User: The target is ferredoxin:thioredoxin reductase from Archaeoglobi.

Target sequence: MAEKRGWRVNPDRELLLDFAKALIQNKEQYGIATCPCRLVTGKKEVDRLIICPCVYAEDDIREYGRCYCGLYLSREKEPADSVPDRHAKYYLEV

Starting binder: NPSKPAFEWEDEEFQDEHLEEDEEVLADFFNALIDDMVRSGELEKAKRFISESYPEMMRAARRDGSPKLEESFARVHQKMIERFKATVAEVQ

This is the structural model for those sequences.
Amino acid sequence: MAEKRGWRVNPDRELLLDFAKALIQNKEQYGIATCPCRLVTGKKEVDRLIICPCVYAEDDIREYGRCYCGLYLSREKEPADSVPDRHAKYYLEV
Amino acid sequence: NPSKPAFEWEDEEFQDEHLEEDEEVLADFFNALIDDMVRSGELEKAKRFISESYPEMMRAARRDGSPKLEESFARVHQKMIERFKATVAEVQ
Repeated sequence: MAEKRGWRVNPDRELLLDFAKALIQNKEQYGIATCPCRLVTGKKEVDRLIICPCVYAEDDIREYGRCYCGLYLSREKEPADSVPDRHAKYYLEV
Repeated sequence: NPSKPAFEWEDEEFQDEHLEEDEEVLADFFNALIDDMVRSGELEKAKRFISESYPEMMRAARRDGSPKLEESFARVHQKMIERFKATVAEVQ
């Protein structure tokens, strides 16, 4: 995946262990490897947007040097400390 | 409807459509871990990680009852073995 997209994987061993385990747990529990840093809604059209790599990852890596979780990084741009959550519009307010 | 599933995407067809991408992502992270361990000289730790991750993935796949998921995790494990061998050869 990273090679195809022109990204690099975050080299932080502890982050990789935690998130790889979380992806396996999501795959086991939900049947899809959803983003470990976000909540699933149970709605197919919403949750497919955050299957890793999420639909926001390309824009976030280009703009901020990293995806929201930090699992994938830009090869060119220094990663920001945090990334705004582009998925937040799907969280229920009422 | 008391039998309605909790999640709309728990249908088998939707899950199957994402199997290949999920494999690629998991392989990215496992291979990055293997590379780090091998390049740090931790060969026995890398071997243990590979050998211990397989039964964990197989238990998860069998609990789900999906032969396609079982095959997918077997391919991930094979990629991890291949990555270990390639990286060991590179640092030799």

All structures and binding outcomes here are computed predictions, not measurements.

Binder V25, in helix 1, touches target M1 and C52. Would V25F leave binding unaffected?

Reply: No, predicted binding drops, so the starting binder remains the working design. The ring reaches target L23, C52, P53, L71 and Y72, but binder Q15 and D28 lose hydrogen bonds to the target backbone. The extra bulk may displace the helix.

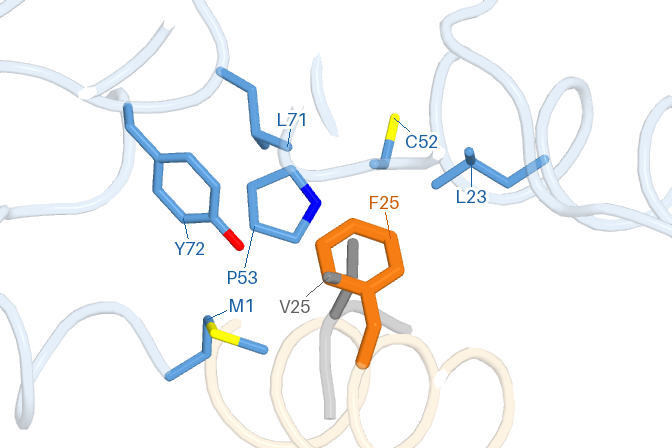
V25F near target M1, C52 and Y72, with the old side chain gray, the new one orange and target residues blue. Only one of the repeated predictions is pictured each time, with dashes for its possible hydrogen bonds; the text follows the consensus of the predictions, so the two can differ.

User: Binder A32 rests against target V9. True or false: A32V weakens binding.

Reply: False; predicted binding barely shifts, and A32 stays. Valine adds contact with target L16, so there seems to be room for it but little benefit.

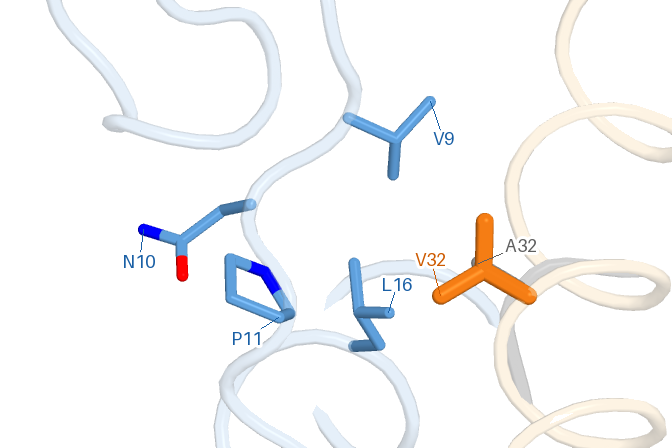
A32V beside target V9 and L16.

User: Binder D11 forms a salt bridge with target K44, and binder A60 touches target E28. Does D11A with A60V lose or gain affinity?

Reply: Neither, in the predictions, so the pair is set aside. A11 only grazes target Y30 and G31, while V60 still meets target E28. The lost salt bridge may be worth little, as is common where water competes for the charges.

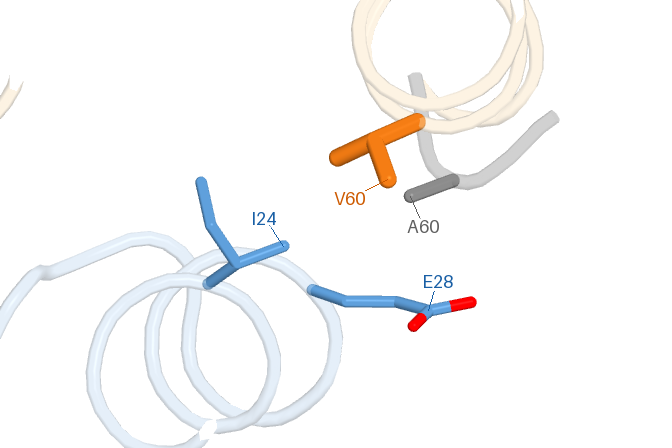
A60V beside target I24 and E28.

User: Binder F29, in helix 1, lies against target A20, L23 and L71. Is F29I an improvement?

Reply: Yes, a large predicted improvement, and it becomes the working design. Isoleucine keeps target A20 and L71 and trades L23 for L16 and F19. A compact aliphatic side chain probably fits this hydrophobic patch better than a rigid ring.

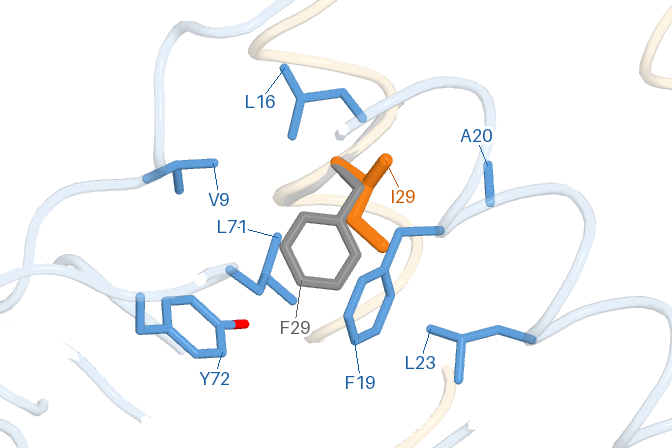
F29I among target L16, F19, A20, L23 and L71.

User: Binder loop residue F7 contacts target Y30, V40, T41 and G42. Does F7H outperform the working design?

Reply: No, they are predicted to perform alike, and F7 stays. Histidine makes no lasting target contact, and binder E8 loses its backbone hydrogen bond with target G42. These contacts appear dispensable here.

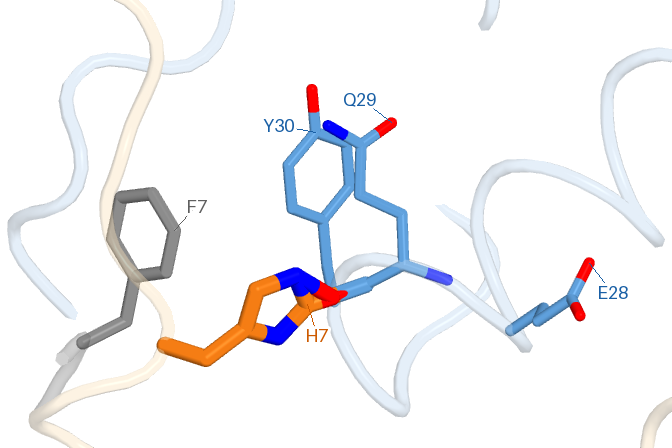
F7H near target E28, Q29 and Y30, with the old binder overlaid on the new pose.

User: Binder Q15 hydrogen-bonds to the backbone of target Y30 and touches G31 and I32. Assess whether Q15S damages binding.

Reply: It doesn't; modelled binding is stable. Serine bonds to the backbone of target G31 instead, which may compensate. The working design keeps Q15.

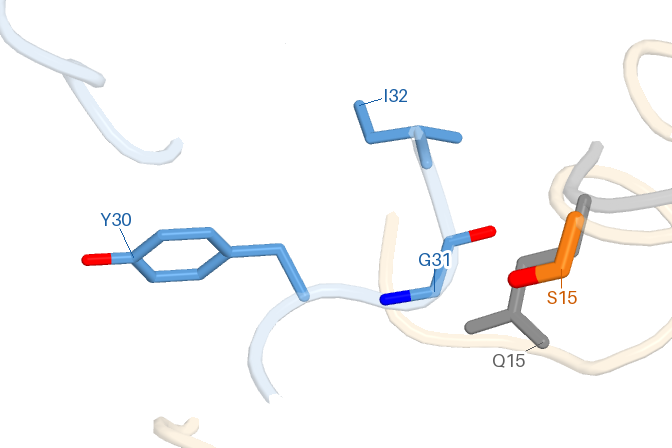
Q15S beside target Y30, G31 and I32.

User: Binder E8 hydrogen-bonds to the backbone of target G42 and K44. Binder W9 lies among target Y30, I32, G42 and K44 and bonds to D47. Is it true that E8R with W9Y leaves binding unaffected?

Reply: No, predicted binding rises sharply, and both mutations join the working design. R8 turns to target Q29 and Y30 and bonds to the backbone of E28. Y9 keeps the bond to target D47 and adds hydrogen bonds to the backbone of Y30, G42, K43 and K44. The loop seems to settle into a better-anchored arrangement, though neither mutation can be credited alone.

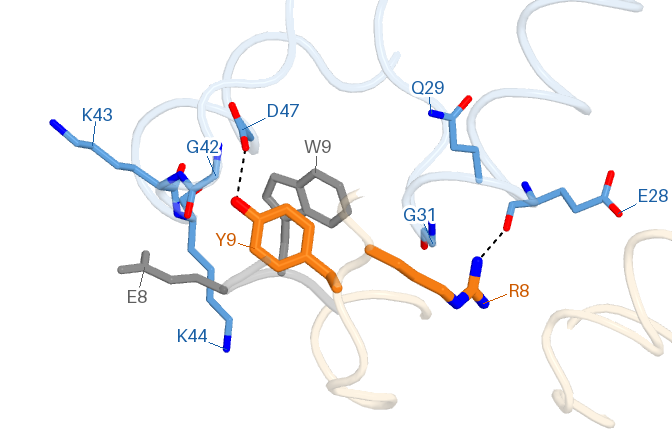
E8R and W9Y near target E28, Q29, G42 and D47, with the old binder overlaid on the new pose.

User: Binder E17 forms a salt bridge with target R48, and binder D28 hydrogen-bonds to target Y72 and the backbone of A2. True or false: E17D with D28F weakens binding.

Reply: True, predicted binding weakens, and neither is kept. The shorter D17 has no stable partner, while F28 touches target A2, E3, V9 and Y72 without those hydrogen bonds. Either polar loss could be responsible.

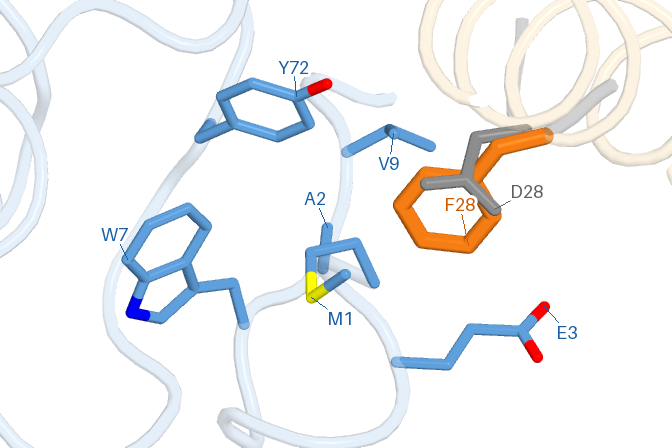
D28F among target A2, E3, V9 and Y72.

User: Binder E24 touches target M1 and pairs with target K4. Does E24K lose or gain affinity?

Reply: Neither gain nor loss is predicted, so E24 stays. Lysine still touches target M1 but gives up the salt bridge, suggesting that this charge pair matters little.

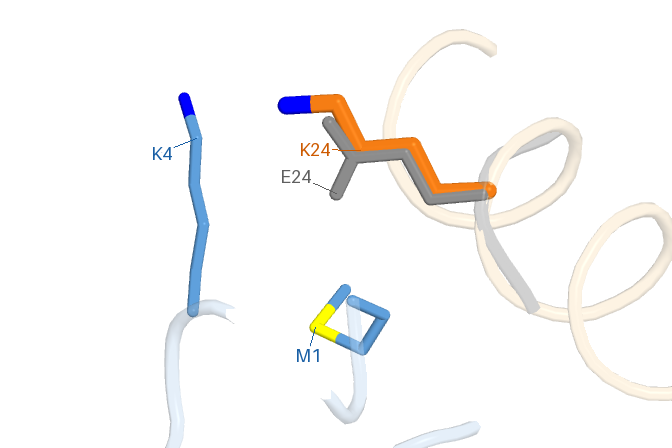
E24K beside target M1 and K4.

User: Binder L26 sits against target A20 and I24. Is L26H an improvement?

Reply: No, it is a predicted step backward, and leucine stays. Histidine only brushes target L23 and I24. Its polar ring probably covers this hydrophobic face of the target helix poorly.

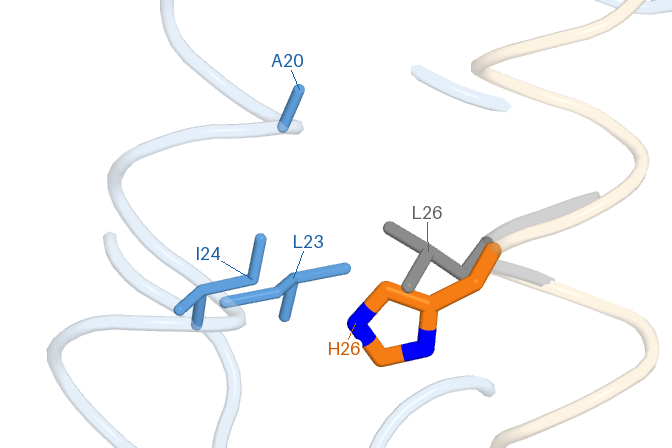
L26H beside target A20, L23 and I24.

User: Binder R8 engages target E28, Q29 and Y30, while binder L69, in helix 3, touches target K27. Does R8E with L69G outperform the working design?

Reply: No, it is predicted to underperform and is dropped. E8 returns to target G42, K43 and K44, and G69 loses hold of the target. Binder Y9 also loses its bonds to the backbone of target Y30, K43 and K44. The rearranged loop, the missing leucine or both may be at fault.

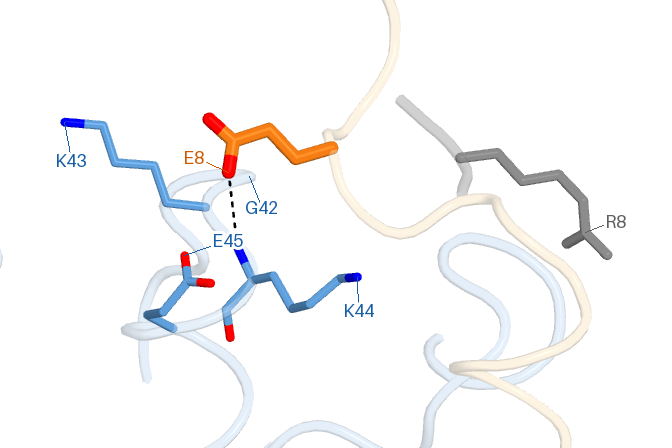
R8E near target G42, K43 and K44, with the old binder overlaid on the new pose.

User: Binder I29 nestles among target L16, F19, A20 and L71. Assess whether I29F damages binding.

Reply: It does; computed binding suffers greatly, so I29 stays. The ring exchanges target L16 and F19 for L23 and Y72. This mirrors F29I and supports the idea that shape matters here as well as hydrophobicity.

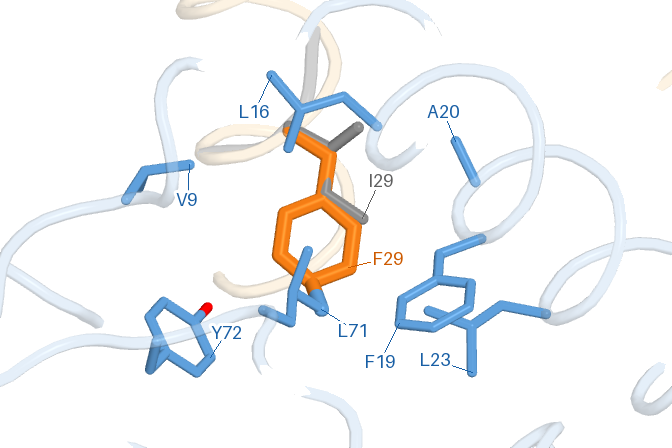
I29F among target L16, F19, L23, L71 and Y72.

User: Binder I29 occupies that same patch, and binder D64, in helix 2, skims target K27 and G31. Would I29L with D64Q leave binding unaffected?

Reply: Yes, predicted binding is essentially unaffected, and the working design stands. L29 meets the same target residues as isoleucine, and Q64 remains at the fringe. Either aliphatic isomer seems to suit position 29.

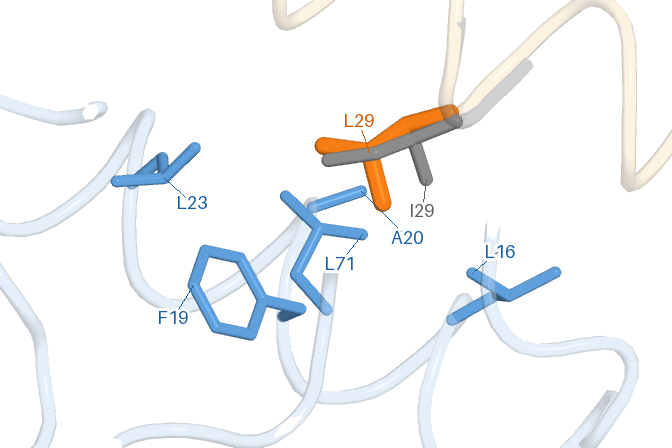
I29L among target L16, F19, A20 and L71.

User: Binder R8 bonds to the backbone of target E28, and binder D36 forms a salt bridge with target R13. True or false: R8A with D36I weakens binding.

Reply: True, it is expected to weaken, so neither is kept. A8 hardly reaches target Q29 and Y30, and I36 swaps the salt bridge for contact with target P11. Binder Y9 again loses backbone partners, hinting that R8 helps position it, although the lost salt bridge could also explain the drop.

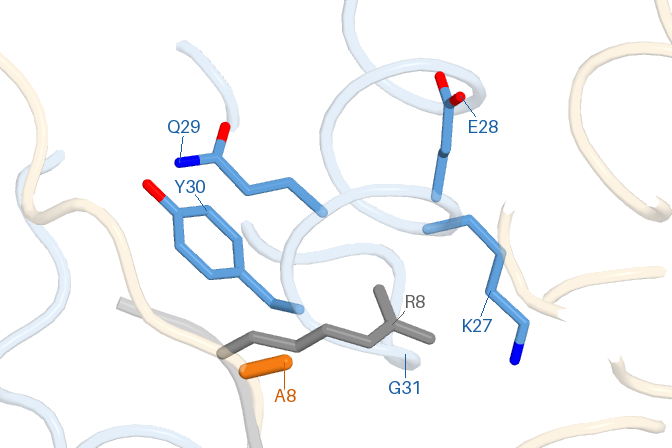
R8A beside target E28, Q29 and Y30.

User: Binder F14 lies against target I32, K44 and R48, and binder M37 just reaches target R13. Does F14M with M37R lose or gain affinity?

Reply: It loses predicted affinity and is set aside. M14 keeps the same partners, while R37 brings a positive charge next to target R13. Repulsion is plausible, but losing the aromatic ring may contribute too.

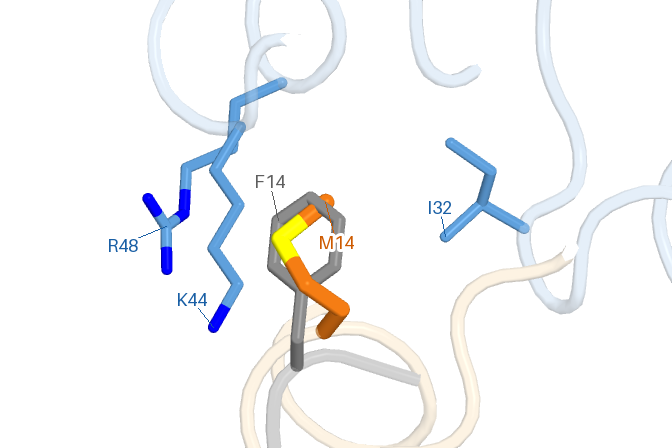
F14M beside target I32, K44 and R48.

User: Binder D64 only grazes target K27 and G31, and binder F73, in helix 3, currently has no consistent target contact. Is D64L with F73Y an improvement?

Reply: Yes, a predicted improvement, and both enter the working design. L64 rests against target K27 and G31, Y73 lightly touches target I24 and K27, and binder D22 regains a salt bridge with K27. That bridge also appears in poorer variants, so it is unlikely to be the whole explanation. Leucine may help by covering the lysine's hydrocarbon stem, but its share cannot be separated from tyrosine's.

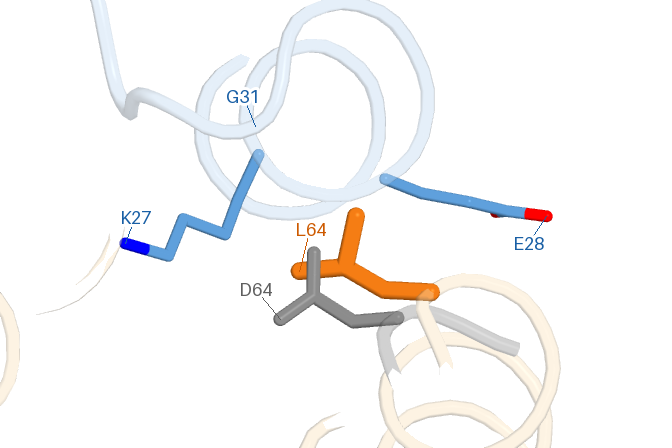
D64L beside target K27, E28 and G31.

User: Binder I29 contacts target L16, F19, A20 and L71, and binder K45 sits near the like-charged target R13. Does I29R with K45E outperform the working design?

Reply: No, it is predicted to underperform by a wide margin, and neither is kept. R29 still meets target L16, A20 and L71 but loses F19, while E45 finds no lasting partner. Placing a charge in the hydrophobic patch probably costs more than any relief from repulsion, though the pair does not isolate it.

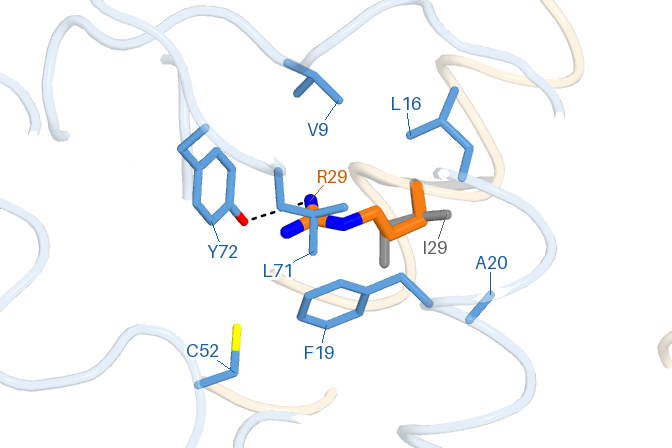
I29R among target L16, F19, A20 and L71.

User: Which design ranks best overall?

Reply: The one carrying E8R, W9Y, F29I, D64L and F73Y, which is predicted to bind far better than the start.

Final binder: NPSKPAFRYEDEEFQDEHLEEDEEVLADIFNALIDDMVRSGELEKAKRFISESYPEMMRAARRLGSPKLEESYARVHQKMIERFKATVAEVQ

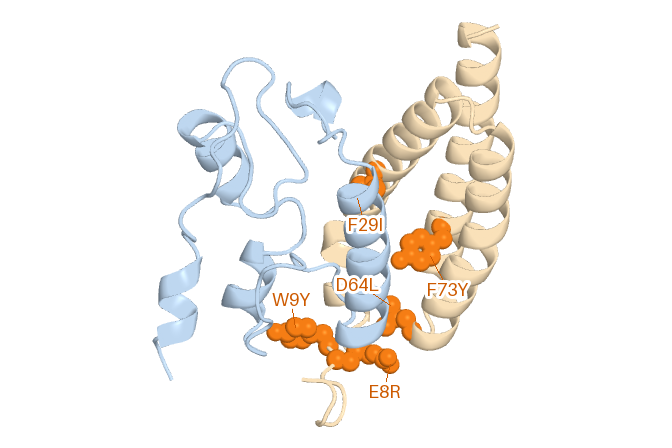
The final complex, with the target pale blue, the binder pale orange and side chains that differ from the start as orange spheres.

User: What does this target want from a binder?

Reply: The predictions favor aliphatic side chains where binder helix 1 meets the target's hydrophobic face. Binder position 29 is the clearest case, with isoleucine, or apparently leucine, against target L16, F19, A20 and L71. Leucine also suits binder position 26, and a small side chain such as valine suits 25.

In the binder's loop, they favor R8 with Y9, hydrogen-bonding to the target backbone around Y30 and G42 and to target D47. Binder L64 with Y73 is favored near target K27. Paired mutations more tentatively support keeping binder F14, L69 and the acidic E17, D28 and D36, which face target R48, Y72 and R13 respectively. Binder positions 7, 11, 15, 24, 32 and 60 tolerate the substitutions tried.

The predictions argue against phenylalanine at binder position 25 or 29, histidine at 26, and probably arginine at 29 or at 37, beside target R13.